# Side-chain replacements in a minibinder against a SET domain protein

The target was a SET domain-containing protein from Pseudomonadota.

Target sequence: MTIQSPSVYIKDTGTTKGRGAYASRPHAKGETVEACPVVLFTGSYTSIPEEVRKLLFNWGVLAHTTSGHCLALGYGSMYNHENPANMRYEADVELRLLRFVAIRDIAADEELTVNYNAVGGGHVSERDTWFTGQGVEPYAAESDA

Starting binder sequence: PFSREERFSMEFMDLVERFKSSFERFAKNAPTSTPEEYEEMMEELKDIAEEIIDLIREFFRER

In silico complex, binder last:
């Protein structure tokens, strides 16, 4: 299967989060914004150096399999945290993709975000405890500086 | 010469820098890429990420 560039672009957020990913056109609720091929990291999560570990998604939970994590290629590591966010994400196990799906209408030039407080990213958290404990910085976003 | 841990750290940081450079080209070129060009960039990123995985796996295999 050939994949294509999504309607996404990278821009500095003007905040301490650094760069983020933005919609280059409107996306309707339920639209797949990006389908990211994944690279699977099997084995012990704690053996993965922090520089990589902080970019990973919990593939095992998403795919209902044994433990494992993934790096989402494309723009997948650039989506910043927000609560509420405008996307959720899910595994396509057969195609080995991580699909980012709009959970509301998204305007052109709006930042594309997921909620890091739970796997799958599409809920609203009563408290934003993830940021309280540790900052979230996509590995690729830090390398862009 | 360098210790095992020092060699790992140097190789790991080299691969991370290669990934960062590849990602910068992706970020710059993806919006105007053809499907074939996009796929080539994705394969480059994938190949570097897999090299990182292989390096981590080799380090923890206990040689």
């Amino acid at each position: 299967m050939t994949i294509q560039s999504p309607s996404v672009y990278i821009k500095d957020t003007g905040t301490t989060k650094g760069r983020g990913a933005y919609a280059s056109r409107p996306h309707a609720k339920g639209e797949t914004v990006e389908a990211c091929p994944v690279v699977l990291f099997t084995g012990s999560y704690t053996s993965i150096p922090e520089e990589v570990r902080k970019l990973l998604f919990n593939w095992g939970v998403l795919a209902h399999t044994t433990s494992g994590h993934c790096l989402a290629l494309g723009y997948g590591s650039m989506y910043n945290h927000e609560n509420p966010a405008n996307m959720r994400y899910e595994a396509d196990v057969e195609l080995r993709l991580l699909r980012f799906v709009a959970i509301r209408d998204i305007a052109a030039d709006e930042e594309l975000t997921v909620n890091y407080n739970a796997v799958g990213g599409g809920h609203v958290s009563e408290r934003d405890t993830w940021f309280t404990g540790q900052g979230v910085e996509p590995y690729a976003a830090e390398s862009d500086a | 010469p360098f210790s095992r841990e020092e060699r790992f750290s140097m190789e790991f940081m080299d691969l991370v820098e290669r990934f960062k450079s590849s990602f910068e080209r992706f970020a710059k070129n993806a919006p105007t890429s053809t499907p074939e060009e996009y796929e080539e960039m994705m394969e480059e990123l994938k190949d570097i990420a897999e090299e990182i995985i292989d390096l981590i796996r080799e380090f923890f295999r206990e040689r």

All structures and binding effects described here were predicted by computation, and none was measured in a laboratory.

## The start of helix 2 and the aromatic face of helix 1

The first variant, E39P in the binder's helix 2, ranked lower than the starting sequence. The glutamate had only grazed target M1 and T2, and the proline made no lasting contact. So little was lost that the likelier cost was to the helix itself, since proline lacks the backbone NH needed for helical hydrogen bonding. The starting design remained the parent sequence.

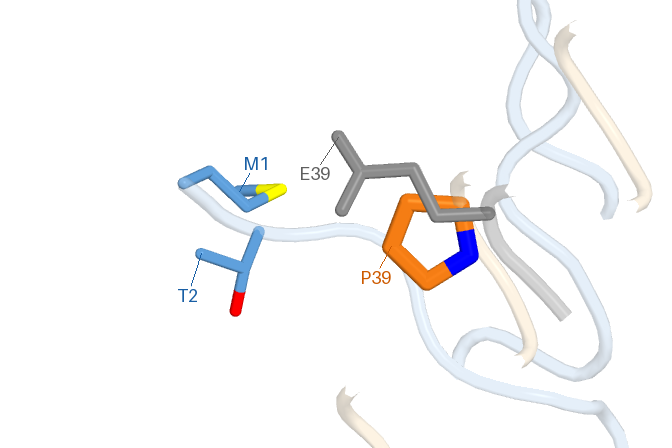
Binder E39P near target M1 and T2, with the old side chain in gray, the new one in orange and target residues in blue. Only one of the repeated predictions is pictured each time, with dashes for its possible hydrogen bonds; the discussion ignores those that don't recur across predictions.

Together, F12E, F19A and K20R were strongly disfavored by the calculation. Binder F12 had rested against target P49, E51 and V52, and binder F19 against target L71, while K20 had no regular partner. The variant could not be placed reliably on the target, so its contacts were unknown. Losing two aromatic rings and putting a carboxylate near target E51 were plausible causes, though neither was tested separately.

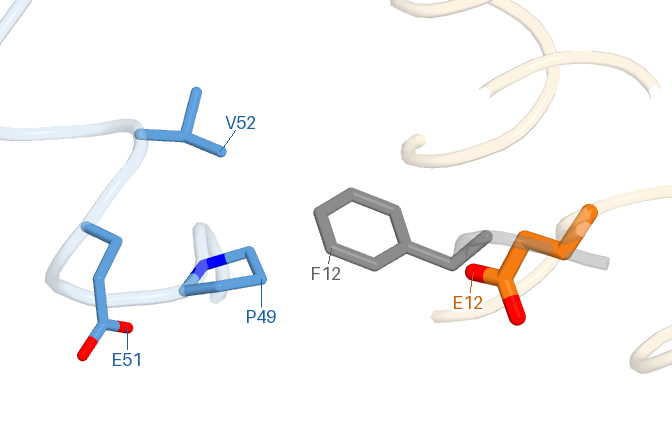
Binder F12E with target P49, E51 and V52.

The combination of F23I, P35I and I52V ranked far below the parent sequence. Binder F23 had contacted target I10 and M78, binder P35 had met target Q4, and binder I52 had just brushed target V52. Again no dependable binding arrangement emerged. All three new residues were nonpolar, which suggested that hydrophobicity was not enough without a suitable shape.

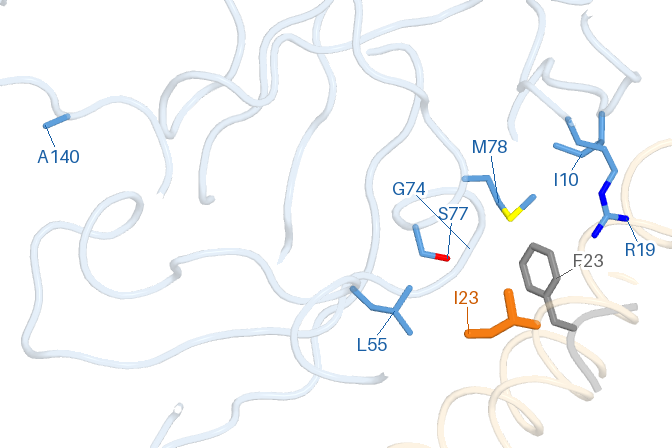
Binder F23I among target residues including I10, L55, G74 and M78.

A variant carrying F19M, F23H and F26Q also ranked much lower, leaving the parent unchanged. Binder M19 scarcely reached target L71. Binder H23 lay against target G74 and M78 and hydrogen-bonded to the G74 backbone, while Q26 traded the ring's packing against target G74 and Y75 for a hydrogen bond to Y75. The binder shifted, and its A30 backbone lost a hydrogen bond to target S5. The new polar contacts apparently did not repay the lost aromatic surface.

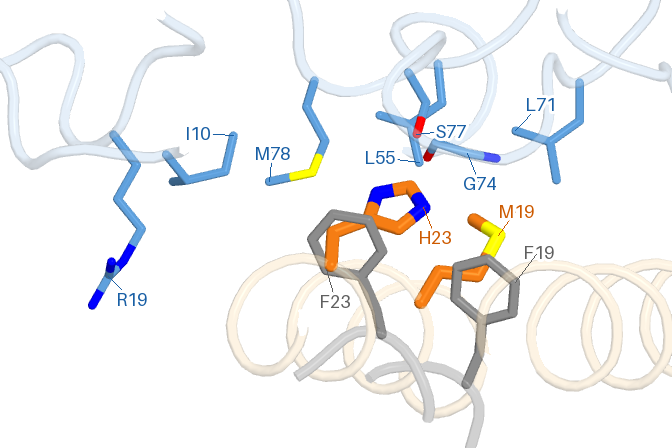
Binder F23H and F19M with target residues including I10, L71, G74 and M78.

## The target's S44 to E51 stretch

The single replacement F60E was favored by the calculation and entered the parent sequence. Near the end of helix 2, the phenylalanine had leaned on S47, a small polar residue in a target loop. Glutamate formed a hydrogen bond with that serine, and binder I56 gained contact with target S47 and I48. A hydrogen-bonding group probably suited this polar edge better than a large nonpolar ring.

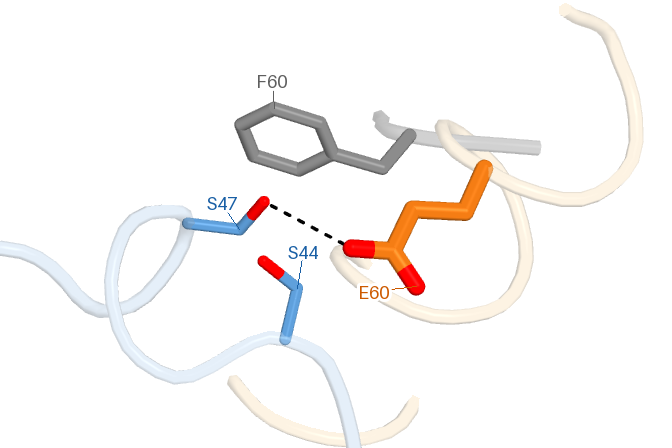
Binder F60E beside target S44 and S47.

V16H, in helix 1, ranked lower than this new parent and was dropped. Valine had touched both P49 and E51 of the target, whereas histidine kept only E51. Elsewhere, binder E60 gained a hydrogen bond to the target S44 backbone, but binder M42 lost target I3. A compact nonpolar side chain seemed the better match for the target's proline ring.

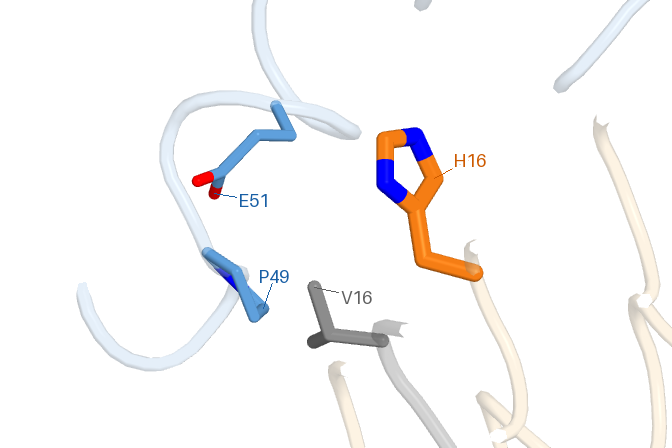
Binder V16H next to target P49 and E51.

With E60P, the design ranked lower, so glutamate stayed. Proline made only glancing contact with target S44 and S47, and its side chain could not replace the hydrogen bond to S47. This supported a role for that bond, although proline may also have disturbed the end of the helix.

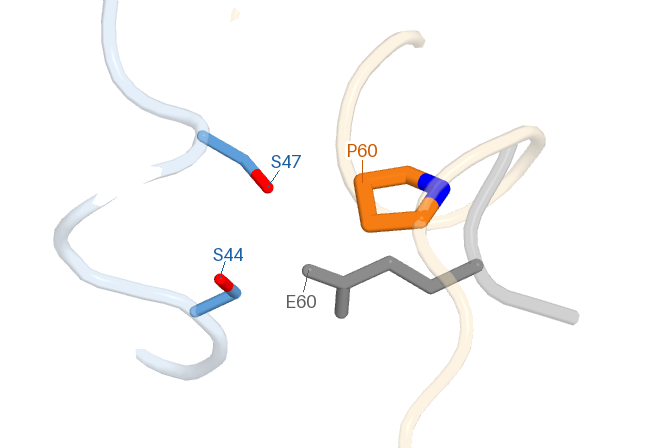
Binder E60P with target S44 and S47.

## The middle of the two helices

F23R ranked higher and was carried forward. In the parent sequence at this stage, binder F23 lay against target L55 and M78. Arginine preserved both contacts and added a hydrogen bond to target S77. Binder A27 also gained target I10, while binder M42 lost target I3. Arginine's long hydrocarbon stem could probably stand in for the ring, leaving its polar tip to reach a serine beside the nonpolar patch.

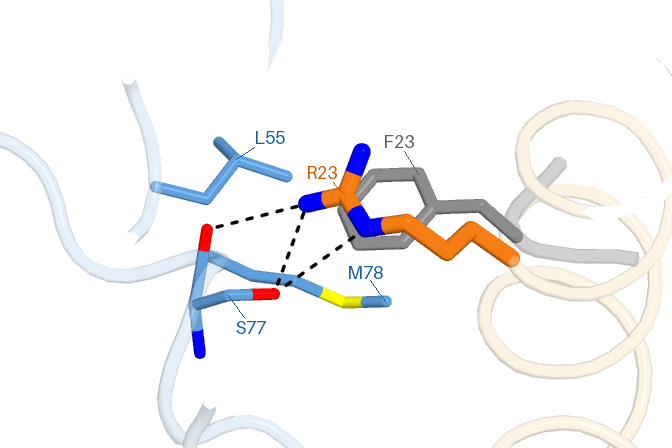
Binder F23R with target L55, S77 and M78.

Combining K20F, A27L and K46E left the ranking about level, and the parent sequence was retained. Binder F20 reached target E51 and L55, where lysine had made no steady contact, and L27 extended alanine's contact with target I10 to Y75 and M78. Binder E46 kept target V39 but not L73. Meanwhile, binder F19 lost target V52 and L55, and binder R23 left target M78 and sat close to the like-charged target R19. The gains and losses may have cancelled.

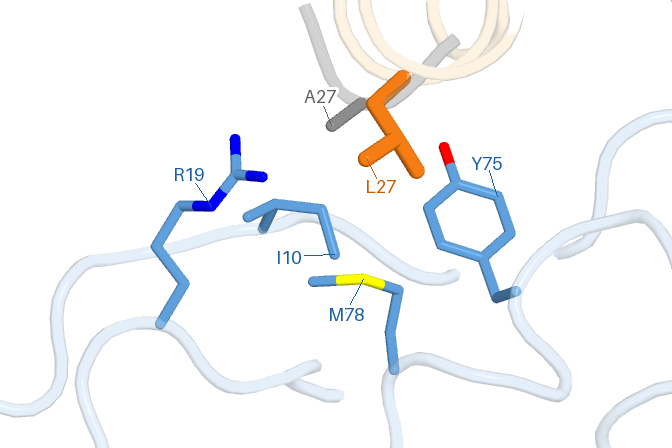
Binder A27L among target I10, R19, Y75 and M78.

The variant with F19I, E24Q and M42F was disfavored and set aside. Binder F19 had covered target V52, L55 and L71, but isoleucine only skimmed the first two. Neutral Q24 gave up the salt bridge between binder E24 and target R19. Binder F42 added target I3 and G74 to methionine's contacts with P37 and L73. The losses on helix 1 probably outweighed that wider footprint, though the three effects could not be separated.

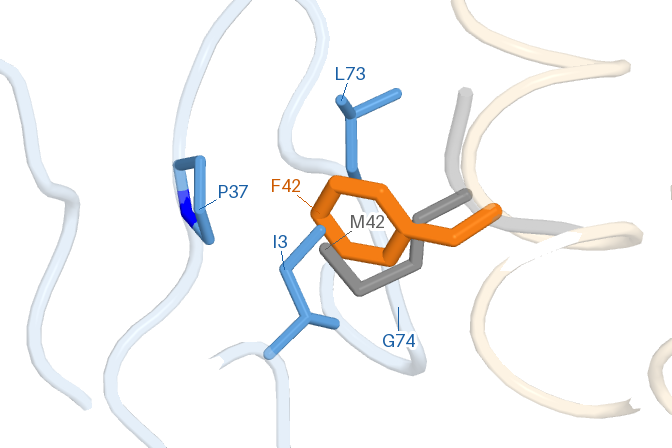
Binder M42F against target I3, P37, L73 and G74.

On its own, K20F ranked about the same as the parent and was not adopted. The ring again settled against target E51 and L55, and binder F19 again lost target V52 and L55. Seeing this exchange with a single replacement suggested that the neighboring rings competed for the same target helix, so that added bulk merely redistributed contact.

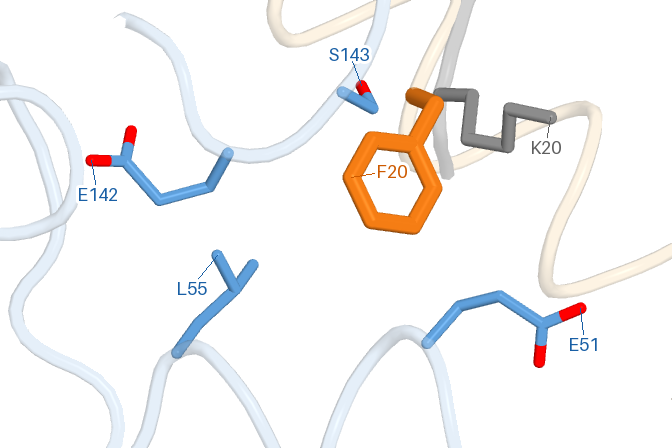
Binder K20F with target E51, L55, E142 and S143.

R23S, E24D and A49S, made together, ranked far lower. Binder S23 hardly reached target M78 and lost both the packing against L55 and the hydrogen bond to S77. Binder D24 preserved the salt bridge to target R19, and S49 still met target V39. Along helix 1, binder V16 lost target P49, and binder F19 lost target V52 and L55. Shortening the side chains at 23 and 24 may have loosened the seating of that helix.

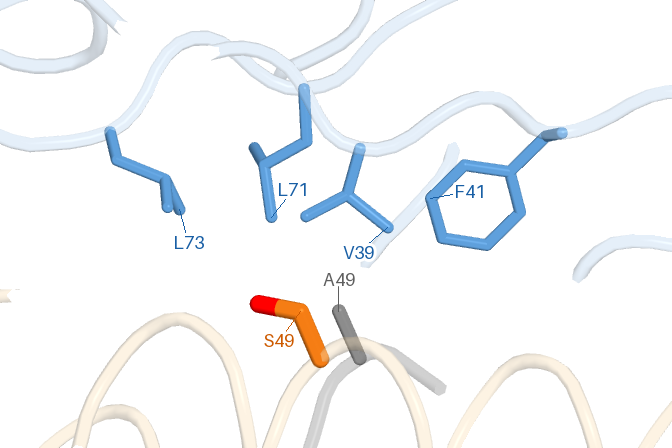
Binder A49S near target V39, F41, L71 and L73.

Another triple, R23N, K46S and A49S, was disfavored by the calculation, and the parent sequence again stood. Binder N23 made only marginal contact with target L55, S77 and M78, as did S46 with target V39 and L73, which lysine had lain against. Binder S49 touched target F41 as well as V39. Insufficient reach at 23 and 46 was a reasonable explanation, but a cost from A49S, shared with the previous variant, could not be excluded.

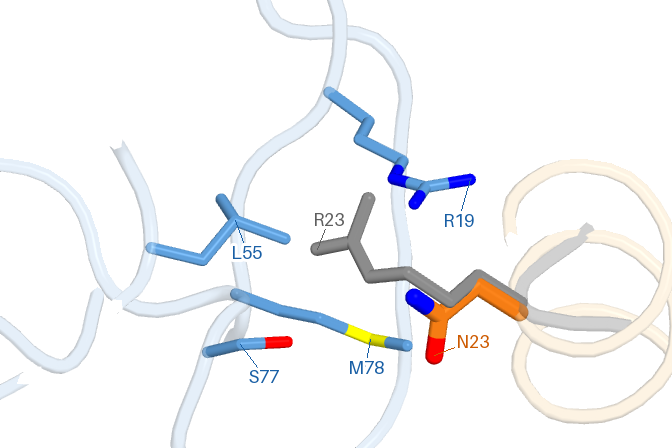
Binder R23N with target R19, L55, S77 and M78.

## The ends of helix 2 and the connecting loop

E60N made no appreciable difference to the ranking, and E60 was kept. Asparagine lost glutamate's contact with target S44 but maintained the hydrogen bond to S47. Taken with phenylalanine and proline at this position, the result implied that hydrogen bonding mattered more here than negative charge.

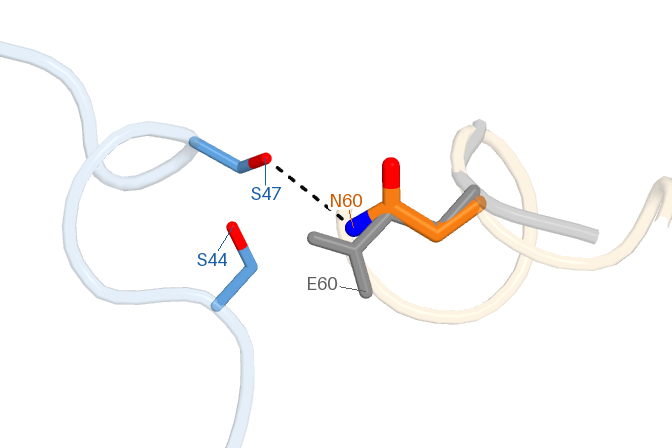
Binder E60N beside target S44 and S47.

P31S, P35Q and K46E were jointly favored, and the variant became the parent sequence. In the binder's loop, S31 kept proline's contact with target Y9 and added a backbone hydrogen bond to target Y75. Binder P35 had merely brushed target I3, whereas Q35 lay against Q4 and hydrogen-bonded to the backbones of I3 and S5 and to the S5 side chain. Binder E46 contacted target V39 and L73, as lysine had. Nearby, binder M42 regained target I3, while binder Y38 lost I3 and Q4. The new hydrogen bonds to the target's loops were a plausible source of the gain, but no replacement was isolated.

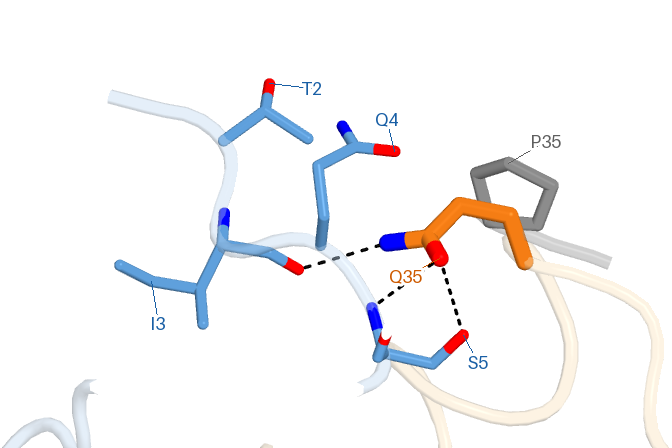
Binder P35Q alongside target T2, I3, Q4 and S5.

## The nonpolar contacts along both helices

The binder replacement F19R ranked lower and was not kept. Phenylalanine had spanned target V52, L55 and L71, while arginine only grazed L55 and S77. Binder F8 and F12 gained contacts, but binder V16, K20 and R23 lost target P49, E51 and L55, respectively. Unlike at position 23, arginine neither preserved the packing nor formed a hydrogen bond, probably because this site faced a more uniformly nonpolar surface.

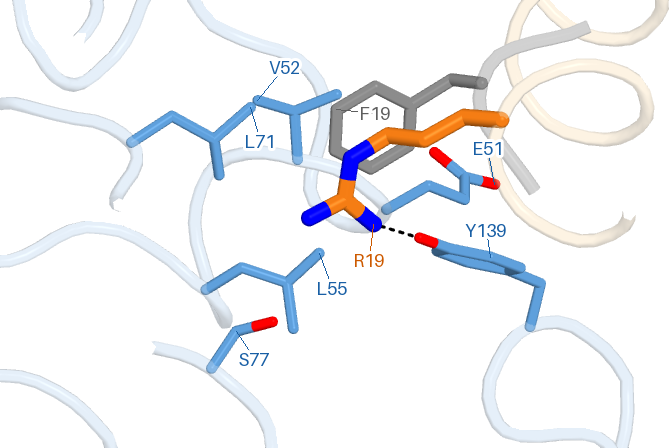
Binder F19R with target residues including V52, L55, L71 and S77.

A27G, I52K and I53V in combination were heavily disfavored, so the parent stayed. Binder A27 had fitted against target I10 and M78, but glycine made only faint contact with I10 and Y75. Binder K52 lost isoleucine's contact with target P49 and found no other partner, while V53 still met target F41. The binder moved on the target, and its F19 exchanged target V52 and L55 for L73. Reduced nonpolar packing and a flexible glycine within helix 1 could both have contributed.

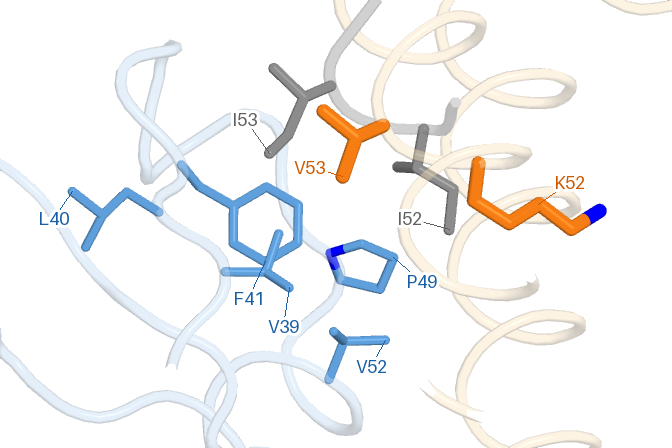
Binder I53V and I52K with target V39, L40, F41, P49 and V52.

## The interface as a whole

The best design carried F23R, P31S, P35Q, K46E and F60E. It ranked far higher than the starting sequence, and its interface was predicted with confidence.

Final binder sequence: PFSREERFSMEFMDLVERFKSSRERFAKNASTSTQEEYEEMMEELEDIAEEIIDLIREFERER

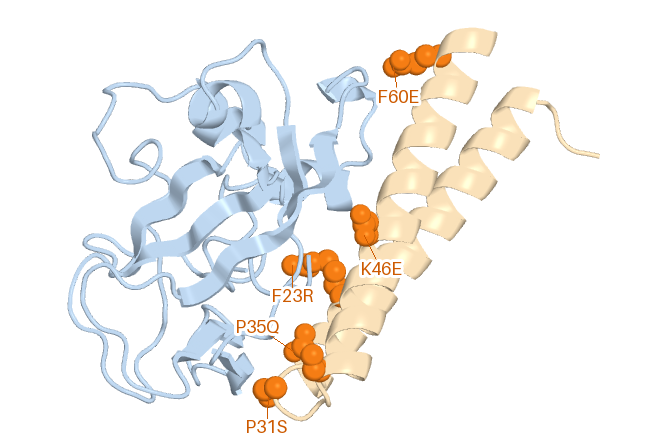
The final complex, with the target in pale blue, the binder in pale orange and the side chains that differ from the start as orange spheres.

The predictions favored a nonpolar center bordered by hydrogen bonds. On helix 1, this meant an aromatic residue at binder position 19 over target V52, L55 and L71, and a compact nonpolar one at 16 against target P49. Position 23 did best with arginine, long enough to contact target L55 and M78 while bonding to S77. Binder F12, F26, A27, A49, I52 and I53 supplied further packing, and E24 paired with target R19, although these positions were only tested in combinations.

At the edges, the calculation preferred a hydrogen-bonding side chain at binder position 60 for target S47, either glutamate or asparagine. It also favored the set of S31, Q35 and E46, in which the first two bonded to target Y75 and the N-terminal loop. It disfavored proline at helical positions 39 and 60, histidine at 16, arginine at 19, and combinations that stripped rings from helix 1 or shortened residue 23. Extra bulk at position 20, which came at the expense of a neighbor's contacts, brought no predicted gain in binding.